Engineer: A histidine sits just ahead of the CPAC motif in our target, a glutaredoxin domain-containing protein from Bacillaceae. The binder is a nanobody, and both chains are numbered sequentially.

Target: MKKNYGVTVFTMPHCPACINLKKWLIKENITFTEKDIIKDLKAQKEFEDLSLKYTPTIFIENGEETHKFIGAPIKELEKILLSESSSK

Starting nanobody: QVQLVESGGGLVQAGGSLRLSCAASGSISGALLAGWYRQAPGKQRELVAAIYGDGGIDYADSVKGRFTLSRDNAKNTVYLQMNSLKPEDTAVYYCNVLDFRSYWGQGTQVTVSS

Here is the predicted structure of the unmutated complex.
């Protein structure tokens, strides 16, 4: 893990994009918190309080910035979470 | 805005059946979820059955094969057919519809006597 980010994913059952996203996160050994809005009613309330409308919704934060993504935009996620290690 | 009215609860002997209804004041066909949760005394509210926007249906393991969830979009109503009822099914049953907001009914008591 090259950067110290917090990753939170709002999910639900019957969500192919949620499945694909979780598979990618696991493949890349990225630690994440899953909030299933159907099985976890605290997550359902949080989803509503944040005015979210879609799953998956991903929050990536590092103490200074919060990034929000809808769906499974792997290329954008790679740029933030797996940035290149090359020296300048 | 969606208002939910539950009906069909009551007292029934073990092995019996009940049919719960949840009538919505607006369309439920576009919701992320429509379904039922239940809460027994001293326990947290738990999922019983849910139908999703794509028409897929999930059941809690404890009710599979005994409960059947269905939806009538023309009537904006969700039904829970509960067969082979057991004392452990005793709970307040809540209808839930999730779209932009999470809407809940007031609950209907189901009591199953042995």
């Amino acid at each position: 893990m090259k950067k110290n980010y917090g990753v939170t994913v709002f999910t639900m059952p019957h969500c192919p994009a949620c499945i694909n996203l979780k598979k990618w996160l696991i493949k890349e050994n990225i630690t994440f918190t899953e909030k299933d809005i159907i099985k976890d009613l605290k997550a359902q309330k949080e989803f509503e309080d944040l005015s979210l409308k879609y799953t998956p919704t991903i929050f990536i934060e590092n103490g200074e910035e919060t990034h929000k993504f809808i769906g499974a935009p792997i290329k954008e996620l790679e740029k933030i979470l797996l940035s290149e290690s090359s020296s300048k | 805005q969606v208002q939910l009215v539950e009906s069909g609860g009551g007292l029934v002997q073990a092995g019996g059946s009940l049919r719960l209804s949840c009538a919505a004041s607006g369309s439920i066909s576009g919701a992320l979820l429509a379904g039922w949760y239940r809460q027994a005394p001293g326990k947290q509210r738990e999922l019983v059955a849910a139908i999703y926007g794509d028409g897929g249906i999930d059941y809690a393991d404890s009710v599979k094969g005994r409960f059947t969830l269905s939806r009538d979009n023309a009537k904006n109503t969700v039904y829970l057919q509960m067969n082979s009822l057991k004392p452990e099914d005793t709970a307040v049953y809540y209808c839930n519809v999730l779209d932009f907001r999470s809407y809940w009914g007031q609950g209907t008591q189901v009591t199953v006597s042995s």

Analyst: That histidine is H14, in a target loop with M12 and P13. The site also includes the target's I37 and I38 in another loop, and L41, Q44, F47 and E48 on a helix. All structures and binding changes here are computed, with no measurement to confirm them.

Engineer: Does L98->G in the binder's CDR3 make the association less stable?

Analyst: Yes, it is predicted to be less stable. L98 rests against the target's I37 and Q44, whereas the glycine variant has no reliable pose. Removing the side chain probably leaves a gap and loosens the loop.

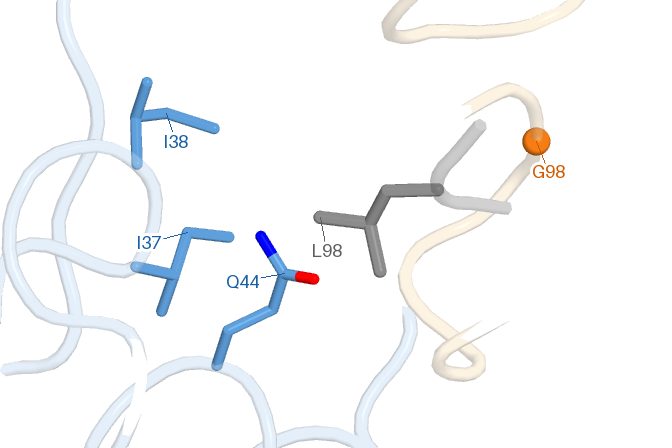
L98->G laid onto the parent's pose near target I37, I38 and Q44, with the old side chain gray, the new residue orange and the target blue. These views use one predicted model apiece and draw its polar contacts as dashes; some don't hold up in repeat predictions, and the text doesn't count them.

Engineer: Is S102->H, also in CDR3, neutral for binding?

Analyst: No, it's predicted to be detrimental. The serine nestles against the target's Q44 and hydrogen-bonds to it, while its backbone bonds to target E48. With histidine the binder's placement becomes uncertain, perhaps because the ring is too bulky beside that helix.

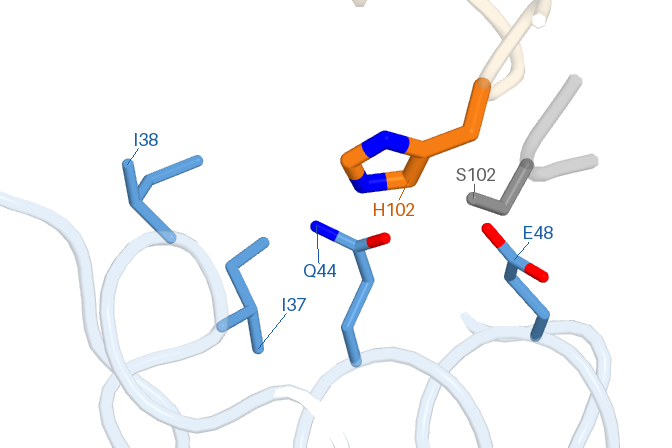
S102->H with target I37, I38, Q44 and E48.

Engineer: What is the net effect of L33->F in CDR1?

Analyst: A predicted gain, so this variant becomes the parent. Both side chains lie against the target's I38. No new partner appears, but the broader ring may cover that hydrophobic residue more fully.

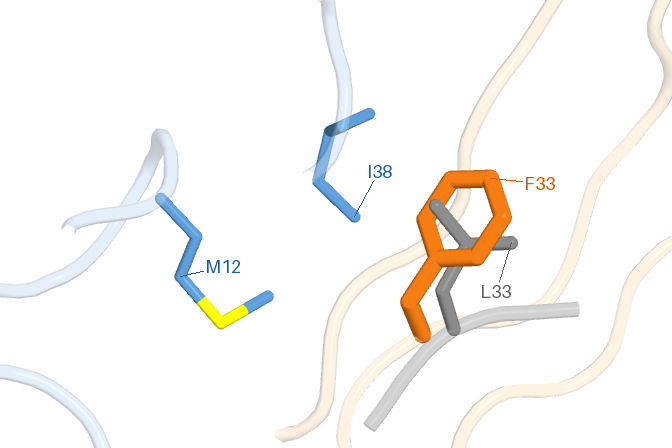
L33->F with target M12 and I38.

Engineer: Does S102->Q destabilize the complex?

Analyst: Yes, in the prediction. Glutamine touches the target's Q44 and hydrogen-bonds to its E48, but serine's bond to Q44 and backbone bond to E48 are gone. As with histidine, a longer side chain seems to fit poorly.

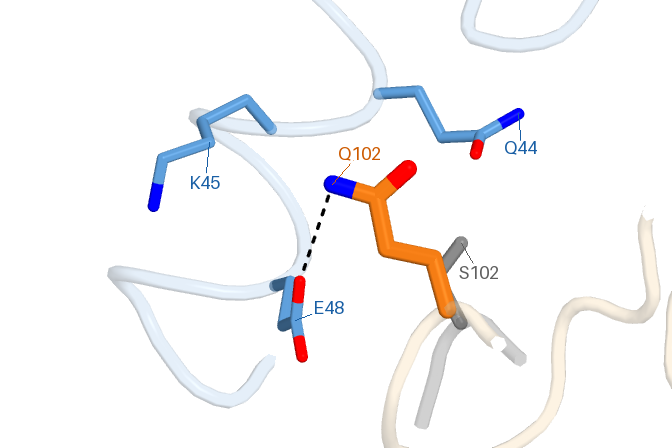
S102->Q with target Q44, K45 and E48.

Engineer: Is S102->P a neutral change?

Analyst: Yes, it's modelled as neutral, and serine stays. Proline gives up both hydrogen bonds and instead leans on the target's Q44 and E48. Elsewhere, binder D54 gains a bond to target H14, and binder F100 leaves target K53. Compact packing may make up for the lost bonds.

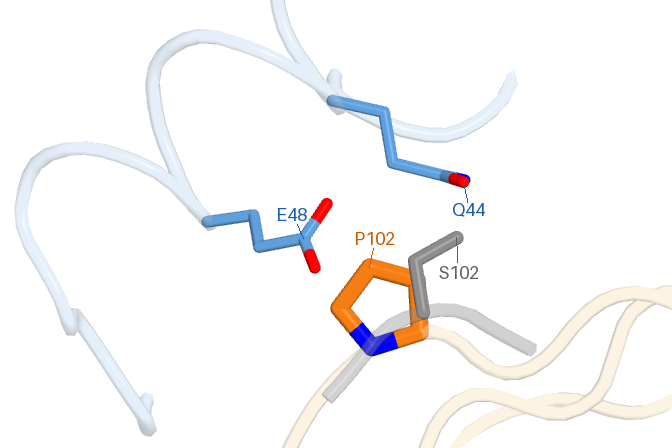
S102->P with target Q44 and E48.

Engineer: What does D54->E in CDR2 do to binding overall?

Analyst: No net effect is predicted. The aspartate only grazes the target's H14, and the longer glutamate finds no lasting partner, so little is at stake.

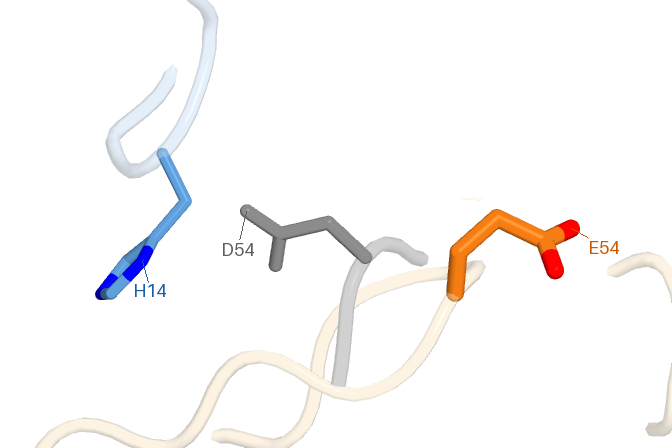
D54->E with target H14.

Engineer: Does F100->W in CDR3 weaken the association?

Analyst: No, computed stability is about the same. Either ring lies against the target's K53, and tryptophan's extra surface picks up nothing new. The parent keeps phenylalanine.

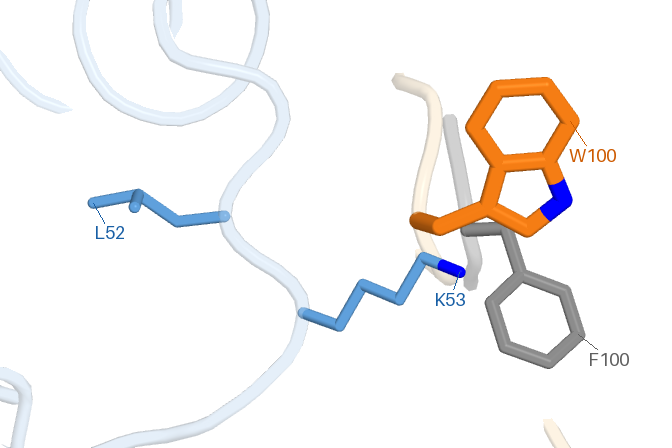
F100->W with target L52 and K53.

Engineer: Is Y52->W in CDR2 neutral?

Analyst: No, it's expected to be detrimental. Tryptophan meets the same target residues as tyrosine, M12, P13, H14 and I38, and binder D54 even gains a hydrogen bond to H14. The contacts don't explain the loss, though the larger ring may crowd the loop.

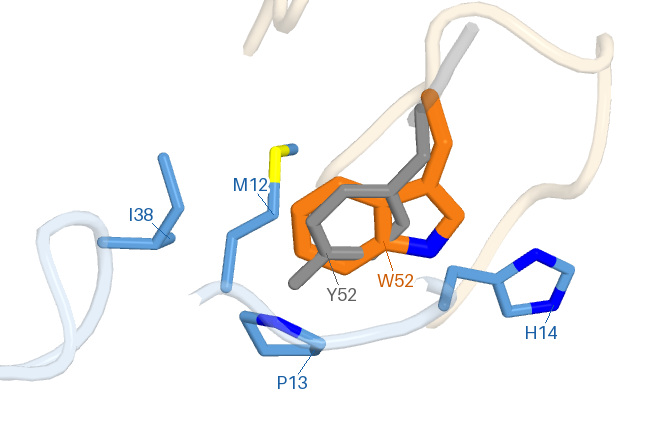
Y52->W with target M12, P13, H14 and I38.

Engineer: And the net effect of Y52->E?

Analyst: A predicted gain, and this is the new parent. Glutamate drops the contact with the target's P13, keeps M12, H14 and I38, and adds hydrogen bonds to both the backbone and side chain of H14. A carboxylate accepts hydrogen bonds well, which probably suits this loop better than a ring does.

Its neighbors adjust too: binder F33 reaches target I37 and Q44, binder D58 meets target P13, and binder L98 loses target I37.

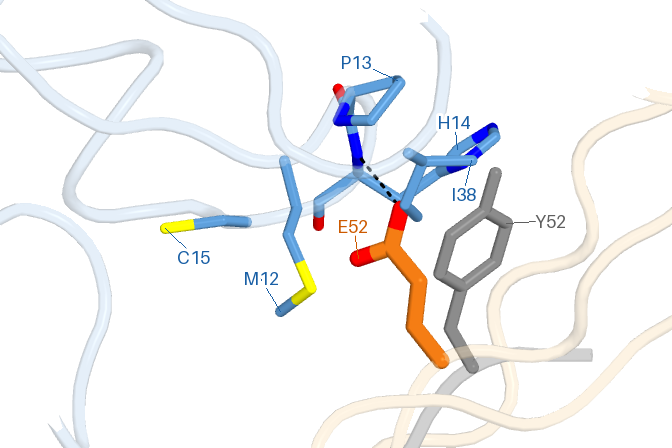
Y52->E with target M12, P13, H14, C15 and I38.

Engineer: Does A34->S in CDR1 make the complex less stable?

Analyst: No, predicted stability is much the same. Neither residue holds a contact with the target, so the added hydroxyl has no partner there. Binder D58 stops packing against target H14, at no evident cost.

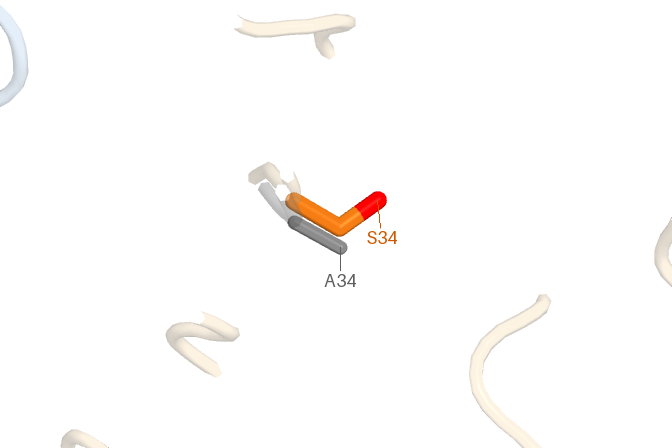
A34->S, with no target residue near enough to be drawn.

Engineer: Is I57->H in CDR2 neutral for binding?

Analyst: Yes, neutral in the model. Both residues just brush the target's H14, probably too lightly for their chemistry to matter. Binder D58 again loses its packing against H14, and the parent is unchanged.

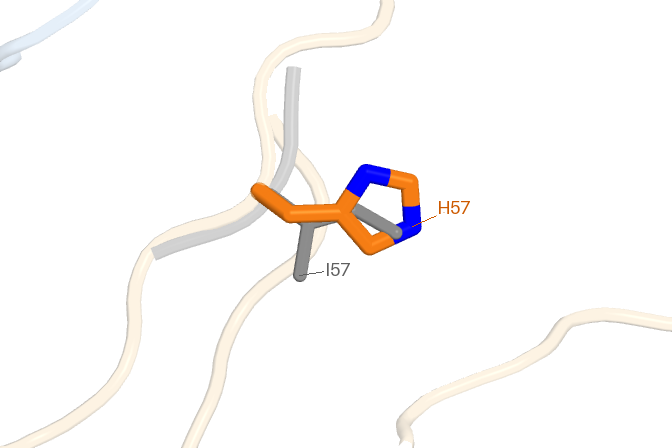
I57->H, with no target residue within drawing range.

Engineer: How does binding come out with L32->W in CDR1?

Analyst: With a large predicted loss. The leucine sits against the target's M12, F47 and K53, while the tryptophan variant settles into no dependable pose. That largely hydrophobic spot is likely too tight for a rigid double ring.

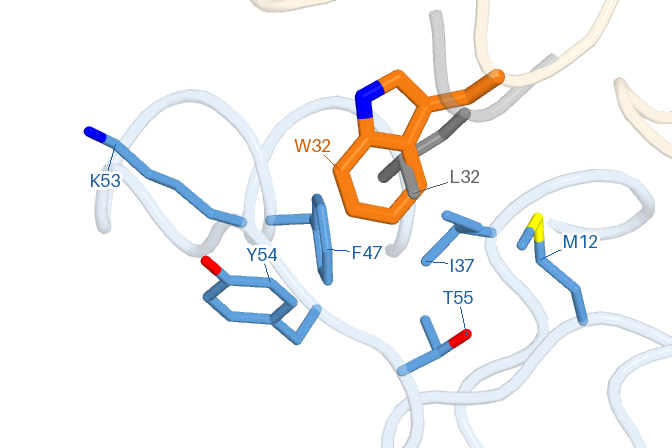
L32->W with target M12, I37, F47, K53, Y54 and T55.

Engineer: Does D58->T in CDR2 make the association less stable?

Analyst: No, it is predicted to become more stable, and the change is carried forward. Threonine keeps aspartate's contact with the target's P13 and a hydrogen bond to its H14, though it no longer packs against H14. The contacts alone don't account for the gain; removing a negative charge near the binder's E52 may help.

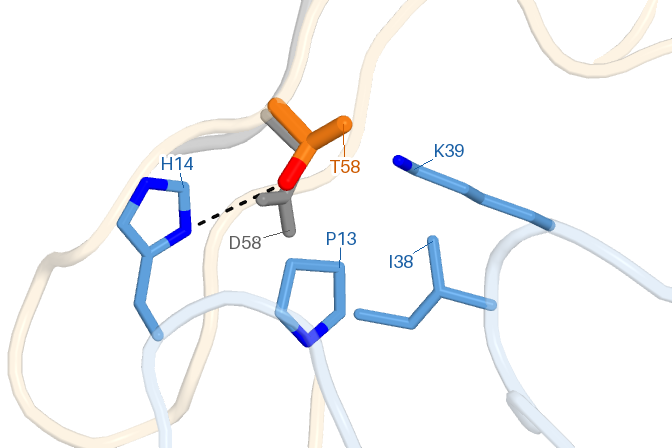
D58->T with target P13, H14, I38 and K39.

Engineer: Is S102->A a neutral change?

Analyst: Yes, as computed, so serine remains. Alanine loses the hydrogen bond to the target's Q44 and retains the backbone bond to its E48. Since alanine and proline are tolerated while histidine and glutamine are not, small size seems to matter more than the hydroxyl.

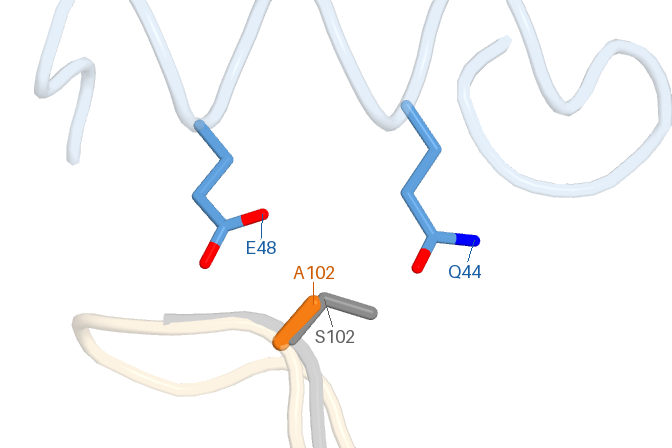
S102->A with target Q44 and E48.

Engineer: What is the net effect of L32->M?

Analyst: None is predicted, and leucine stays. Methionine keeps the target's M12 and F47 and extends to its K53 and Y54, while binder F33 loses target M12. A flexible chain apparently fits where tryptophan doesn't, but the extra reach brings no advantage.

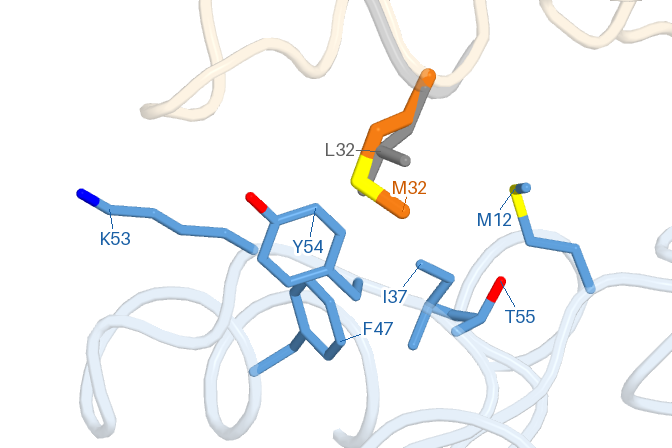
L32->M with target M12, I37, F47, K53, Y54 and T55.

Engineer: Does E52->Y, restoring the original residue, destabilize the complex?

Analyst: Yes, the predicted association is far less stable. In this parent, glutamate hydrogen-bonds to the backbone of the target's H14 and C15. Tyrosine forfeits both bonds while regaining target P13, and binder D54 picks up a bond to H14. Binder L32 and F33 also lose target M12, and F33 loses target I37. This suggests glutamate both anchors the loop and lets CDR1 sit closer.

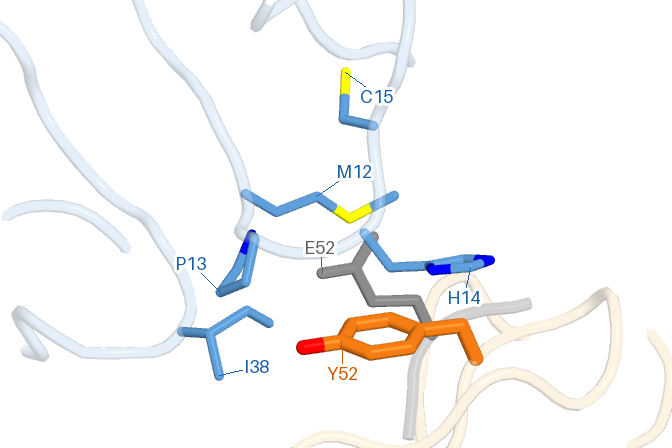
E52->Y with target M12, P13, H14, C15 and I38.

Engineer: Which design comes out best overall?

Analyst: The one carrying L33->F/Y52->E/D58->T. It has a confidently modelled interface and is predicted to bind far better than the starting nanobody.

Final sequence: QVQLVESGGGLVQAGGSLRLSCAASGSISGALFAGWYRQAPGKQRELVAAIEGDGGITYADSVKGRFTLSRDNAKNTVYLQMNSLKPEDTAVYYCNVLDFRSYWGQGTQVTVSS

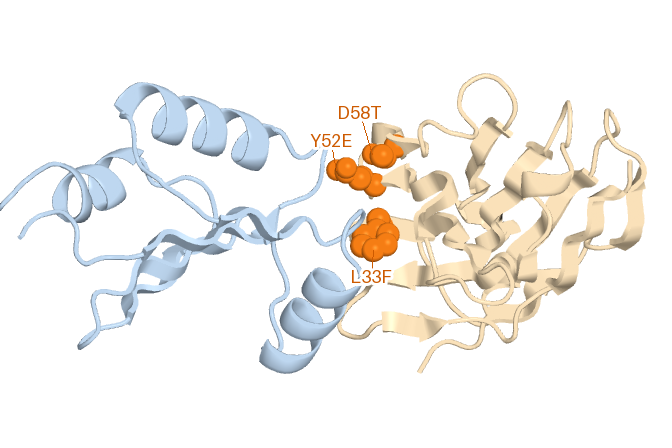
The final complex, with the target pale blue, the binder pale orange and the side chains that differ from the start as orange spheres.

Engineer: So what does this target want from a binder?

Analyst: At the target's histidine loop, the predictions favor well-placed hydrogen bonds: binder E52 to the backbone of H14 and C15, and uncharged T58 to H14. Over the target's M12, I37, I38 and F47, they favor fitted hydrophobic side chains, with leucine or methionine at binder position 32, phenylalanine at 33 and leucine at 98. Beside the target's Q44 and E48, binder position 102 does best with something small.

The binder's Y37, R45 and W104 cover target L41, its L47 meets target I38, and its N96 bonds to target Q44, though none of these is varied. The changes at binder positions 34, 54, 57 and 100 make little difference. The predictions argue against tryptophan at 32, tyrosine or tryptophan at 52, glycine at 98, and histidine or glutamine at 102.